Target, an energy transducer TonB family protein from Campylobacter jejuni: MVSGNAKEQVKSYQALLMAHLTKFKKYPQEAIMQKQEGVVRIRVSIDESGNVLSKELKKSCPYAALNDEVLSLFKRASPLPKPPKEMLKDGEKISFVMPIDYNIKDYLGKK

Starting minibinder, 64 residues: QEEILLWSGPNMRFYVYRRGGRYYLRVDFRGVEFTFSDKTFEEIMARAITMRALLEAALAAEEQ

Predicted starting complex, target first:
């Protein structure tokens, strides 16, 4: 059984990451104007407080504007949500790879 | 190194592999790939059990 606050729903750390990043995500204006879309995969390492220690594109997309924005995103969004204590040993760092998806319909639907 | 699939479900996959004298667990969950390492097989398996329990609890809560 997962322990938690009764007024807060239990969410996976993946869901917390996605919600947090949504607040900082920007679609570069030049990419919108040129209808550039794609998925960028980024490798990120964080400490137990969520501070971004490293970031590196694992798989870029064809558009430099989107690739550059993904790196800037993690700079702006640091610190990320603190990982649950159960995921980490004391002092341990987490490494993960995640996709950052740039889709114009999704972007316009959220405005 | 060769990854061994420990467990798979519609939302998650767990892989274990050995590299450089350590054991690694890769947990793929809804597009995010988390990686952990431990010195012994027993430790990495305990971590896999903990991670599975955390993710299953989160999925169950979503059904509410």
């Amino acid at each position: 059984m997962v322990s938690g606050n009764a007024k807060e729903q239990v969410k996976s750390y993946q869901a917390l990451l996605m919600a947090h990043l949504t607040k900082f995500k920007k679609y570069p204006q030049e990419a919108i104007m040129q209808k550039q879309e794609g998925v960028v995969r980024i490798r990120v390492s964080i400490d137990e407080s969520g501070n971004v220690l490293s970031k590196e594109l694992k798989k870029s997309c064809p558009y430099a504007a989107l690739n550059d924005e993904v790196l800037s995103l993690f700079k702006r969004a640091s610190p990320l949500p603190k990982p649950p204590k159960e995921m980490l040993k004391d002092g341990e760092k987490i490494s993960f790879v995640m996709p950052i998806d740039y889709n114009i319909k999704d972007y316009l639907g959220k405005k | 190194q060769e990854e061994i699939l420990l467990w798979s479900g519609p939302n998650m996959r767990f892989y274990v592999y050995r590299r450089g004298g350590r054991y690694y667990l890769r947990v793929d969950f809804r597009g995010v790939e988390f990686t952990f390492s431990d010195k012994t097989f027993e430790e990495i398996m305990a971590r896999a059990i903990t991670m599975r329990a955390l993710l299953e609890a989160a999925l169950a809560a979503e059904e509410q």

The binder's fourth strand pairs with the target strand carrying Ser95 and Val97, while its helix lies against target Ser12, Glu86 and Met87. All structures and binding outcomes here are computed, and none is measured. Mutations are always in the binder and are made on the current lead, initially the starting design.

## Step 1: positions 33 and 61

Glu33→Ala/Ala61→Val replaces a strand residue that salt-bridges target Lys58 and a helix residue grazing target Gln9 and Val10. The predicted result is a large regression. The variant has no reliable pose, so losing the salt bridge is only a possible cause.

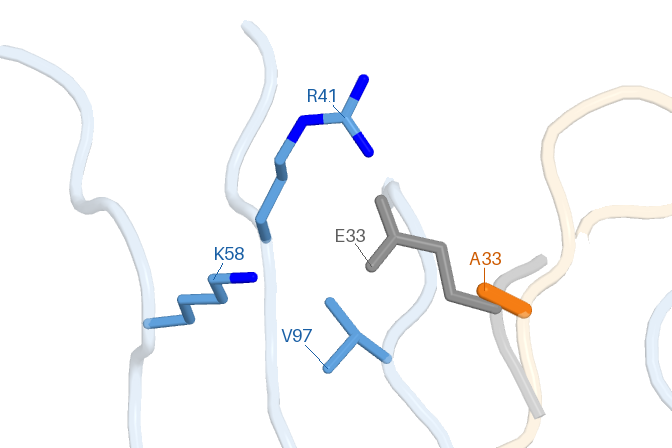
Glu33→Ala, overlaid on the earlier pose near target Arg41, Lys58 and Val97, with the old side chain gray, the new orange and the target blue. In every panel, a dashed line is a polar contact in that particular model; the text follows the consensus of the predictions, so the two can differ.

## Step 2: positions 33 and 51

Glu33→Lys/Met51→Leu reverses the charge facing target Lys58 and changes a helix contact with target Met87. The computed verdict is severe impairment. Leu51 still meets Met87, and Lys33 keeps the backbone hydrogen bond to target Val97 but loses the salt bridge. A positive charge probably suits this basic patch poorly.

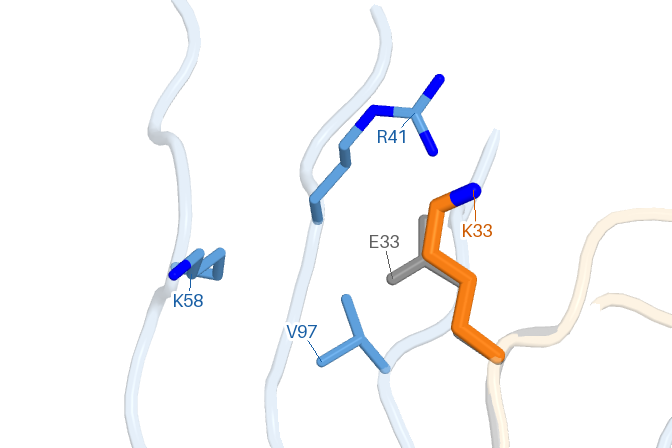
Glu33→Lys beside target Arg41, Lys58 and Val97.

## Step 3: positions 24, 50, 54 and 55

In Tyr24→Trp/Thr50→Arg/Leu54→His/Leu55→Phe, Tyr24 has no lasting target contact, Thr50 and Leu54 rest against target Glu86, and Leu55 brushes target Ser12. Modelled binding improves, and this becomes the current lead. Arg50 hydrogen-bonds to the Glu86 backbone, Phe55 settles against Ser12, and His54 hydrogen-bonds to Glu86 and the target Tyr13 backbone. Polar partners plausibly suit this acidic spot, though no single mutation can be credited.

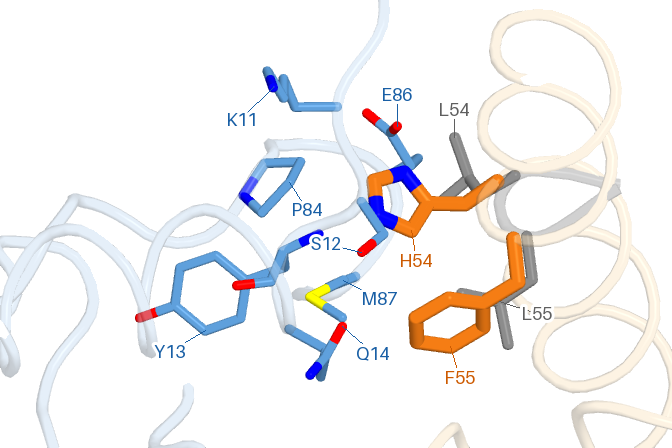
Leu54→His/Leu55→Phe near target Ser12, Tyr13, Pro84 and Glu86.

## Step 4: positions 17 and 49

Tyr17→Trp/Ile49→Ala changes a strand and a helix residue, both off the interface. It is predicted to give a better binder and is carried forward. Neither new residue engages the target, so contacts do not explain the gain.

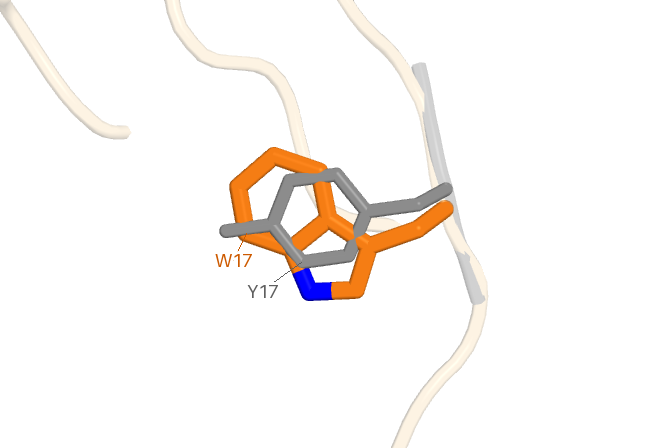
Tyr17→Trp, with no target residue close enough to draw.

## Step 5: positions 47 and 58

In Arg47→Glu/Ala58→Ile, Arg47 bonds to target Glu92 and the Met87 backbone, while Ala58 sits against target Lys11 and Ser12. The binder likely becomes much looser. Glu47 only skims target Lys89, and Ile58 retains Ser12 but not Lys11. Glutamate cannot replace arginine's hydrogen-bond donors or positive charge, which may explain the drop.

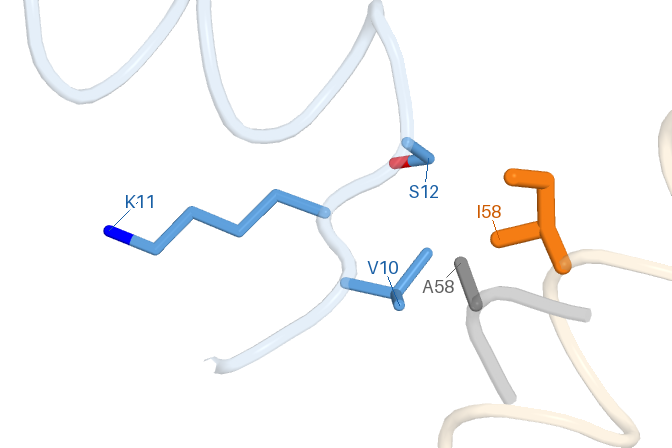
Ala58→Ile beside target Val10, Lys11 and Ser12.

## Step 6: positions 37 and 51

Ser37→Tyr/Met51→Trp enlarges a strand residue grazing target Glu92 and the helix residue against target Glu86 and Met87. The prediction is essentially no change, and the current lead stays. Trp51 reaches target Tyr13 and Ile94, but binder Phe36 loses Met87 and binder Glu43 loses its salt bridge to target Lys89. Gains and losses may cancel.

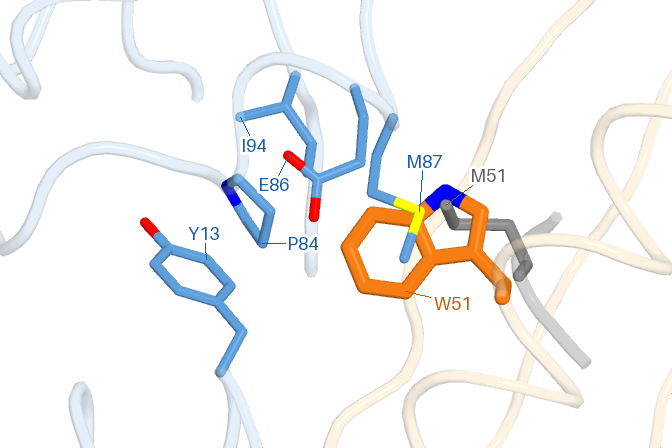
Met51→Trp among target Tyr13, Met87 and Ile94.

## Step 7: positions 33, 34, 38 and 55

Glu33→Asp/Phe34→Met/Asp38→Ala/Phe55→Tyr alters salt bridges to target Arg41 (Glu33) and Lys89 (Asp38), a ring in the hydrophobic patch around target Phe96 (Phe34), and a contact with target Ser12 and Met87 (Phe55). The computed verdict is heavy impairment. Both bridges vanish, Met34 loses target Gln14, Leu17 and Ile94, and Tyr55 loses Met87. Aspartate may be too short, and methionine too slender, for these sites.

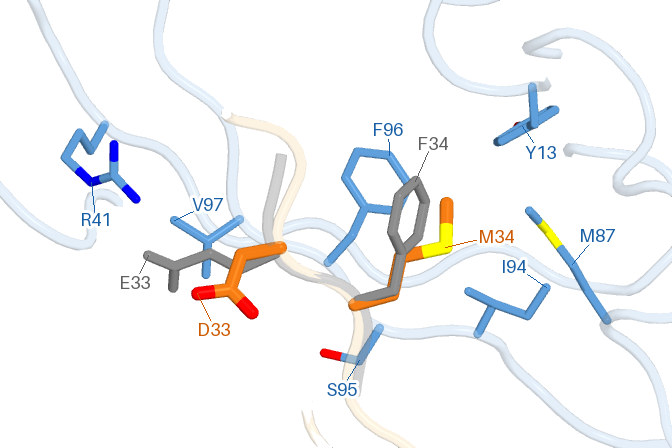
Phe34→Met/Glu33→Asp near target Tyr13, Arg41, Phe96 and Val97.

## Step 8: positions 14 and 51

In Phe14→Ile/Met51→Val, Phe14 lies off the interface and Met51 touches target Glu86 and Met87. Predicted binding improves, giving a new current lead. Val51 keeps only Met87, while binder Phe36 gains target Leu88 and binder His54 nestles against Glu86. The smaller side chain may let its neighbors settle, though Ile14 could also contribute.

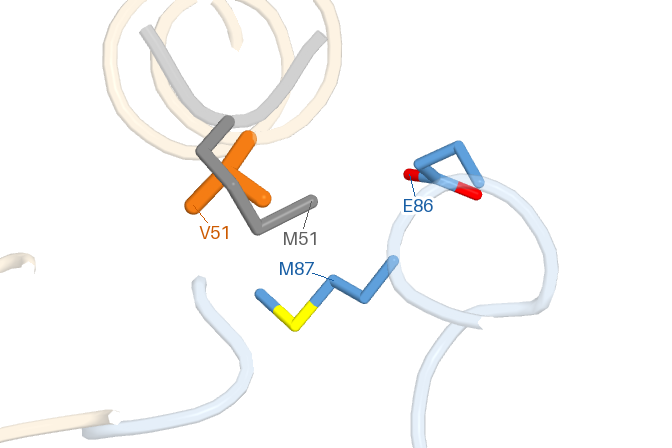
Met51→Val beside target Glu86 and Met87.

## Step 9: positions 29 and 30

Phe29→Leu/Arg30→His changes a strand residue and a loop residue lying against target Gln14, with Phe29 also reaching target Ser12. It is predicted to leave a far poorer binder. Both replacements keep Gln14, and Leu29 loses Ser12. That small difference hardly explains so large a drop.

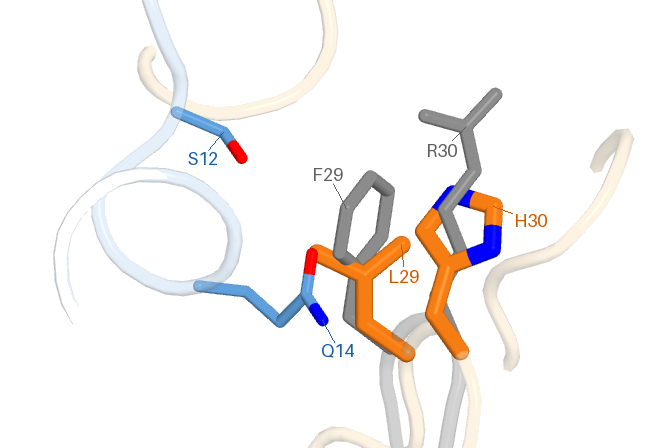
Phe29→Leu/Arg30→His beside target Ser12 and Gln14.

## Step 10: positions 51 and 55

Val51→Thr/Phe55→Tyr introduces hydroxyl groups at residues that both touch target Met87. The binder likely becomes much looser. Tyr55 keeps its contacts, but Thr51 scarcely reaches Met87, and binder Phe36 loses target Leu88. Polar groups may be costly beside this nonpolar side chain.

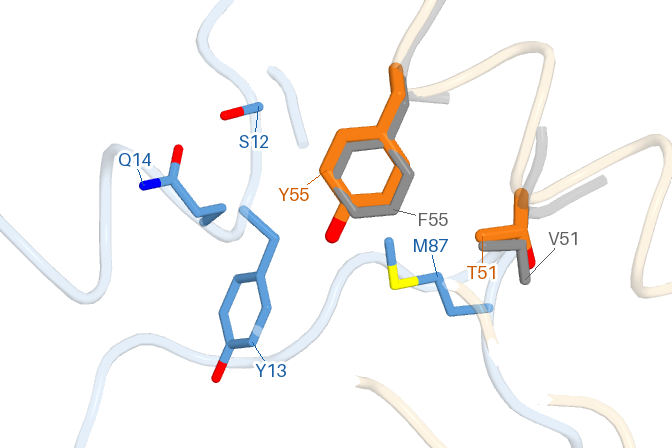
Phe55→Tyr/Val51→Thr near target Ser12, Tyr13 and Met87.

## Step 11: positions 9, 50, 51 and 54

In Gly9→Lys/Arg50→Ile/Val51→Met/His54→Leu, Gly9 is off the interface, Val51 touches target Met87, and Arg50 and His54 hydrogen-bond to target Glu86, His54 also to Tyr13. The predicted result is a regression. Ile50 and Leu54 still touch the target, but their side chains cannot make those bonds, a likely part of the cost.

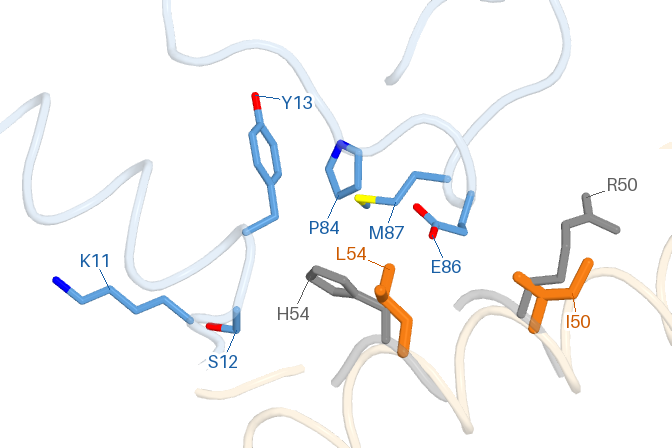
His54→Leu/Arg50→Ile near target Tyr13, Pro84, Glu86 and Met87.

## Step 12: positions 29 and 54

Phe29→Gln/His54→Asn removes the ring against target Ser12 and Gln14 and the ring between target Tyr13 and Glu86. The computed verdict is severe impairment. Gln29 keeps only Gln14, while Asn54 makes glancing contacts and no hydrogen bonds. Polarity alone seems insufficient at position 54 without histidine's reach and shape.

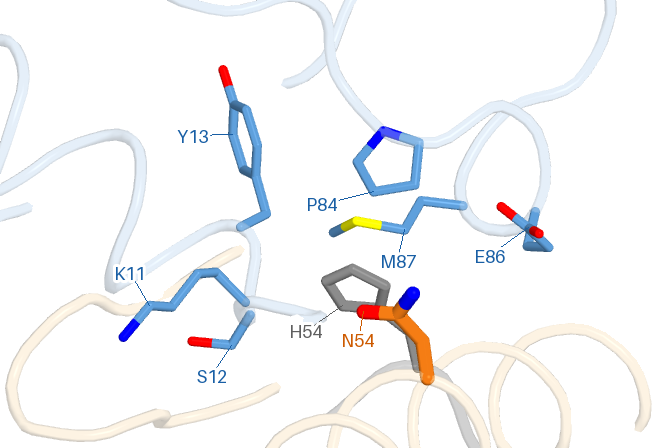
His54→Asn near target Tyr13, Pro84 and Glu86.

## Step 13: positions 34 and 43

Phe34→Tyr/Glu43→Lys changes the ring in the target's hydrophobic patch and a salt-bridge partner of target Lys89. Modelled binding deteriorates. Tyr34 hydrogen-bonds to target Gln14 but loses Leu17 and Ile94, and Lys43 leaves the interface. Step 6 lost the same bridge without net cost, which hints that the hydroxyl or the new positive charge matters more.

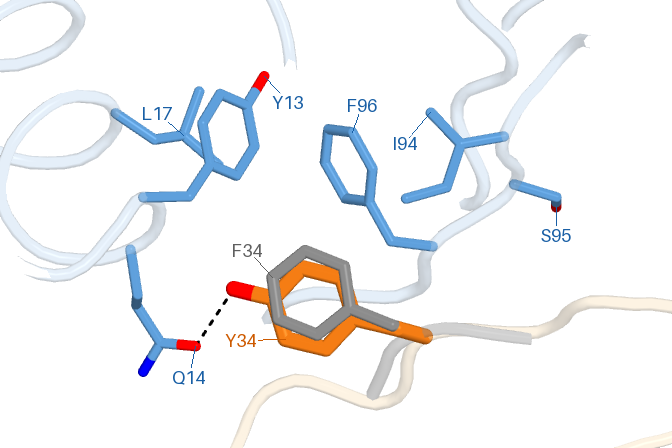
Phe34→Tyr among target Tyr13, Gln14, Leu17, Ile94 and Phe96.

## Step 14: positions 9 and 28

Gly9→Ser/Asp28→Ala changes strand residues with no lasting target contact. It is predicted to leave binding about the same and is not kept. Both stay off the interface. Binder Glu33 loses its bridge to target Lys58, suggesting that this bridge alone is dispensable.

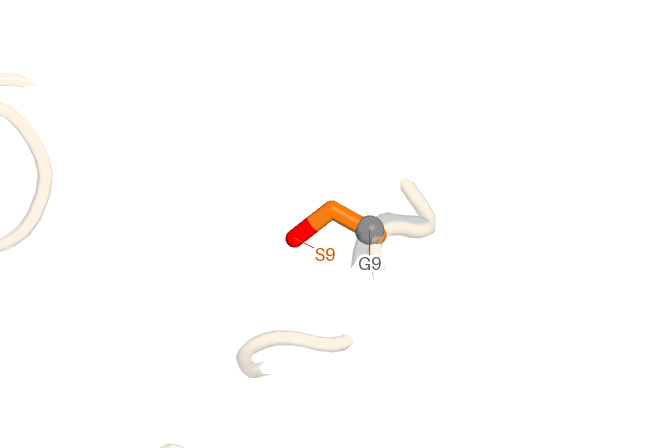
Gly9→Ser, with no target residue close enough to draw.

## Step 15: positions 31, 51, 54 and 61

In Gly31→Ile/Val51→Ile/His54→Arg/Ala61→Tyr, loop residue Gly31 skims the target near Pro99, Val51 meets target Met87, His54 links target Tyr13 and Glu86, and Ala61 touches target Val10. The binder likely becomes far looser. Arg54 salt-bridges Glu86 but gives up Tyr13, Pro84 and Met87, while Ile31 and Tyr61 add contacts. The lost fit, or strain from replacing a loop glycine, may outweigh these gains.

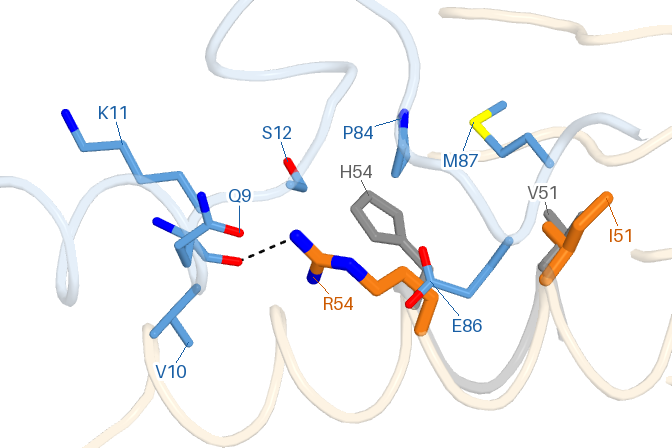
His54→Arg/Val51→Ile near target Gln9, Pro84, Glu86 and Met87.

## Step 16: positions 9, 24, 51 and 54

Gly9→Thr/Trp24→Tyr/Val51→Met/His54→Tyr changes two residues off the interface, the Val51 contact with target Met87, and the His54 link between target Tyr13 and Glu86. The prediction is a regression. Tyr54 keeps the Tyr13 hydrogen bond but loses the one to Glu86. As in step 11, which also restores Met51, binder Phe36 loses target Leu88 and Ile94. Either loss could contribute.

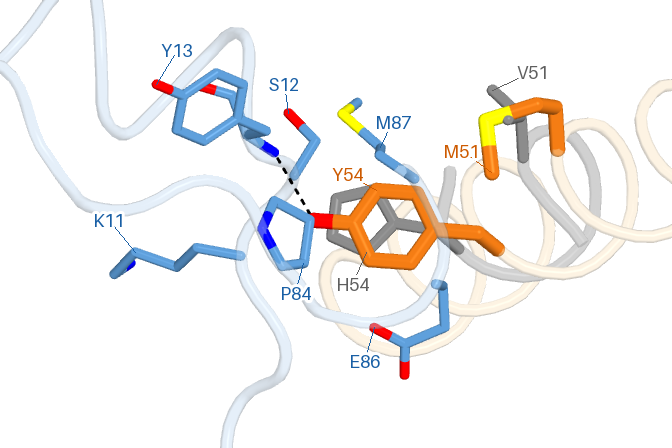
His54→Tyr/Val51→Met near target Tyr13, Pro84, Glu86 and Met87.

## What the target wants

The best design comes from step 8 and includes the mutations of steps 3 and 4. It has a confidently modelled interface and is predicted to bind far better than the start.

Final sequence: QEEILLWSGPNMRIYVWRRGGRYWLRVDFRGVEFTFSDKTFEEIMARAARVRAHFEAALAAEEQ

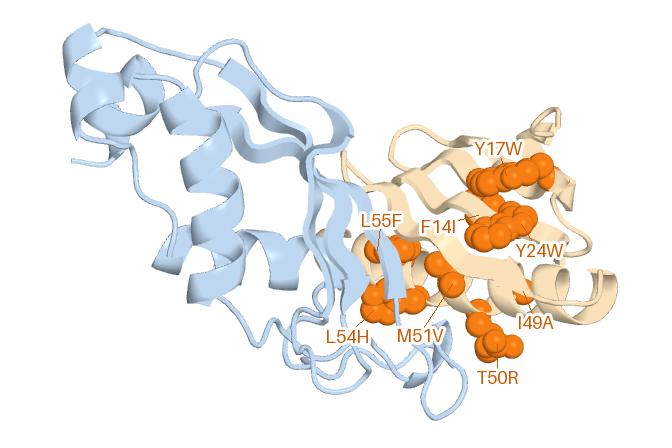
The final complex, with the target pale blue, the binder pale orange and side chains that differ from the start as orange spheres.

Every step combines mutations, so preferences at single positions are inferences. The predictions favor a binder strand whose positions 33 and 35 pair with the backbone of target Val97 and Ser95. It carries glutamate at 33 for target Arg41 and Lys58, and nonpolar Val32, Phe34 and Phe36 over the patch that includes target Leu17, Met87, Ile94 and Phe96. On the neighboring strand, Phe29 covers target Ser12 and Gln14.

On the helix, they favor arginines at 47 and 50 to bond with the backbone of target Met87 and Glu86, and histidine at 54 to link target Tyr13 and Glu86. Nonpolar residues suit 51 and 55, with valine and phenylalanine in the best design, although 51 tolerates tryptophan.

The predictions argue against shortening Glu33, reversing the charge at 33 or 47, replacing Phe29 or His54, and adding hydroxyl groups at 34, 51 or 55. Extra contacts from bulkier side chains do not by themselves improve predicted binding.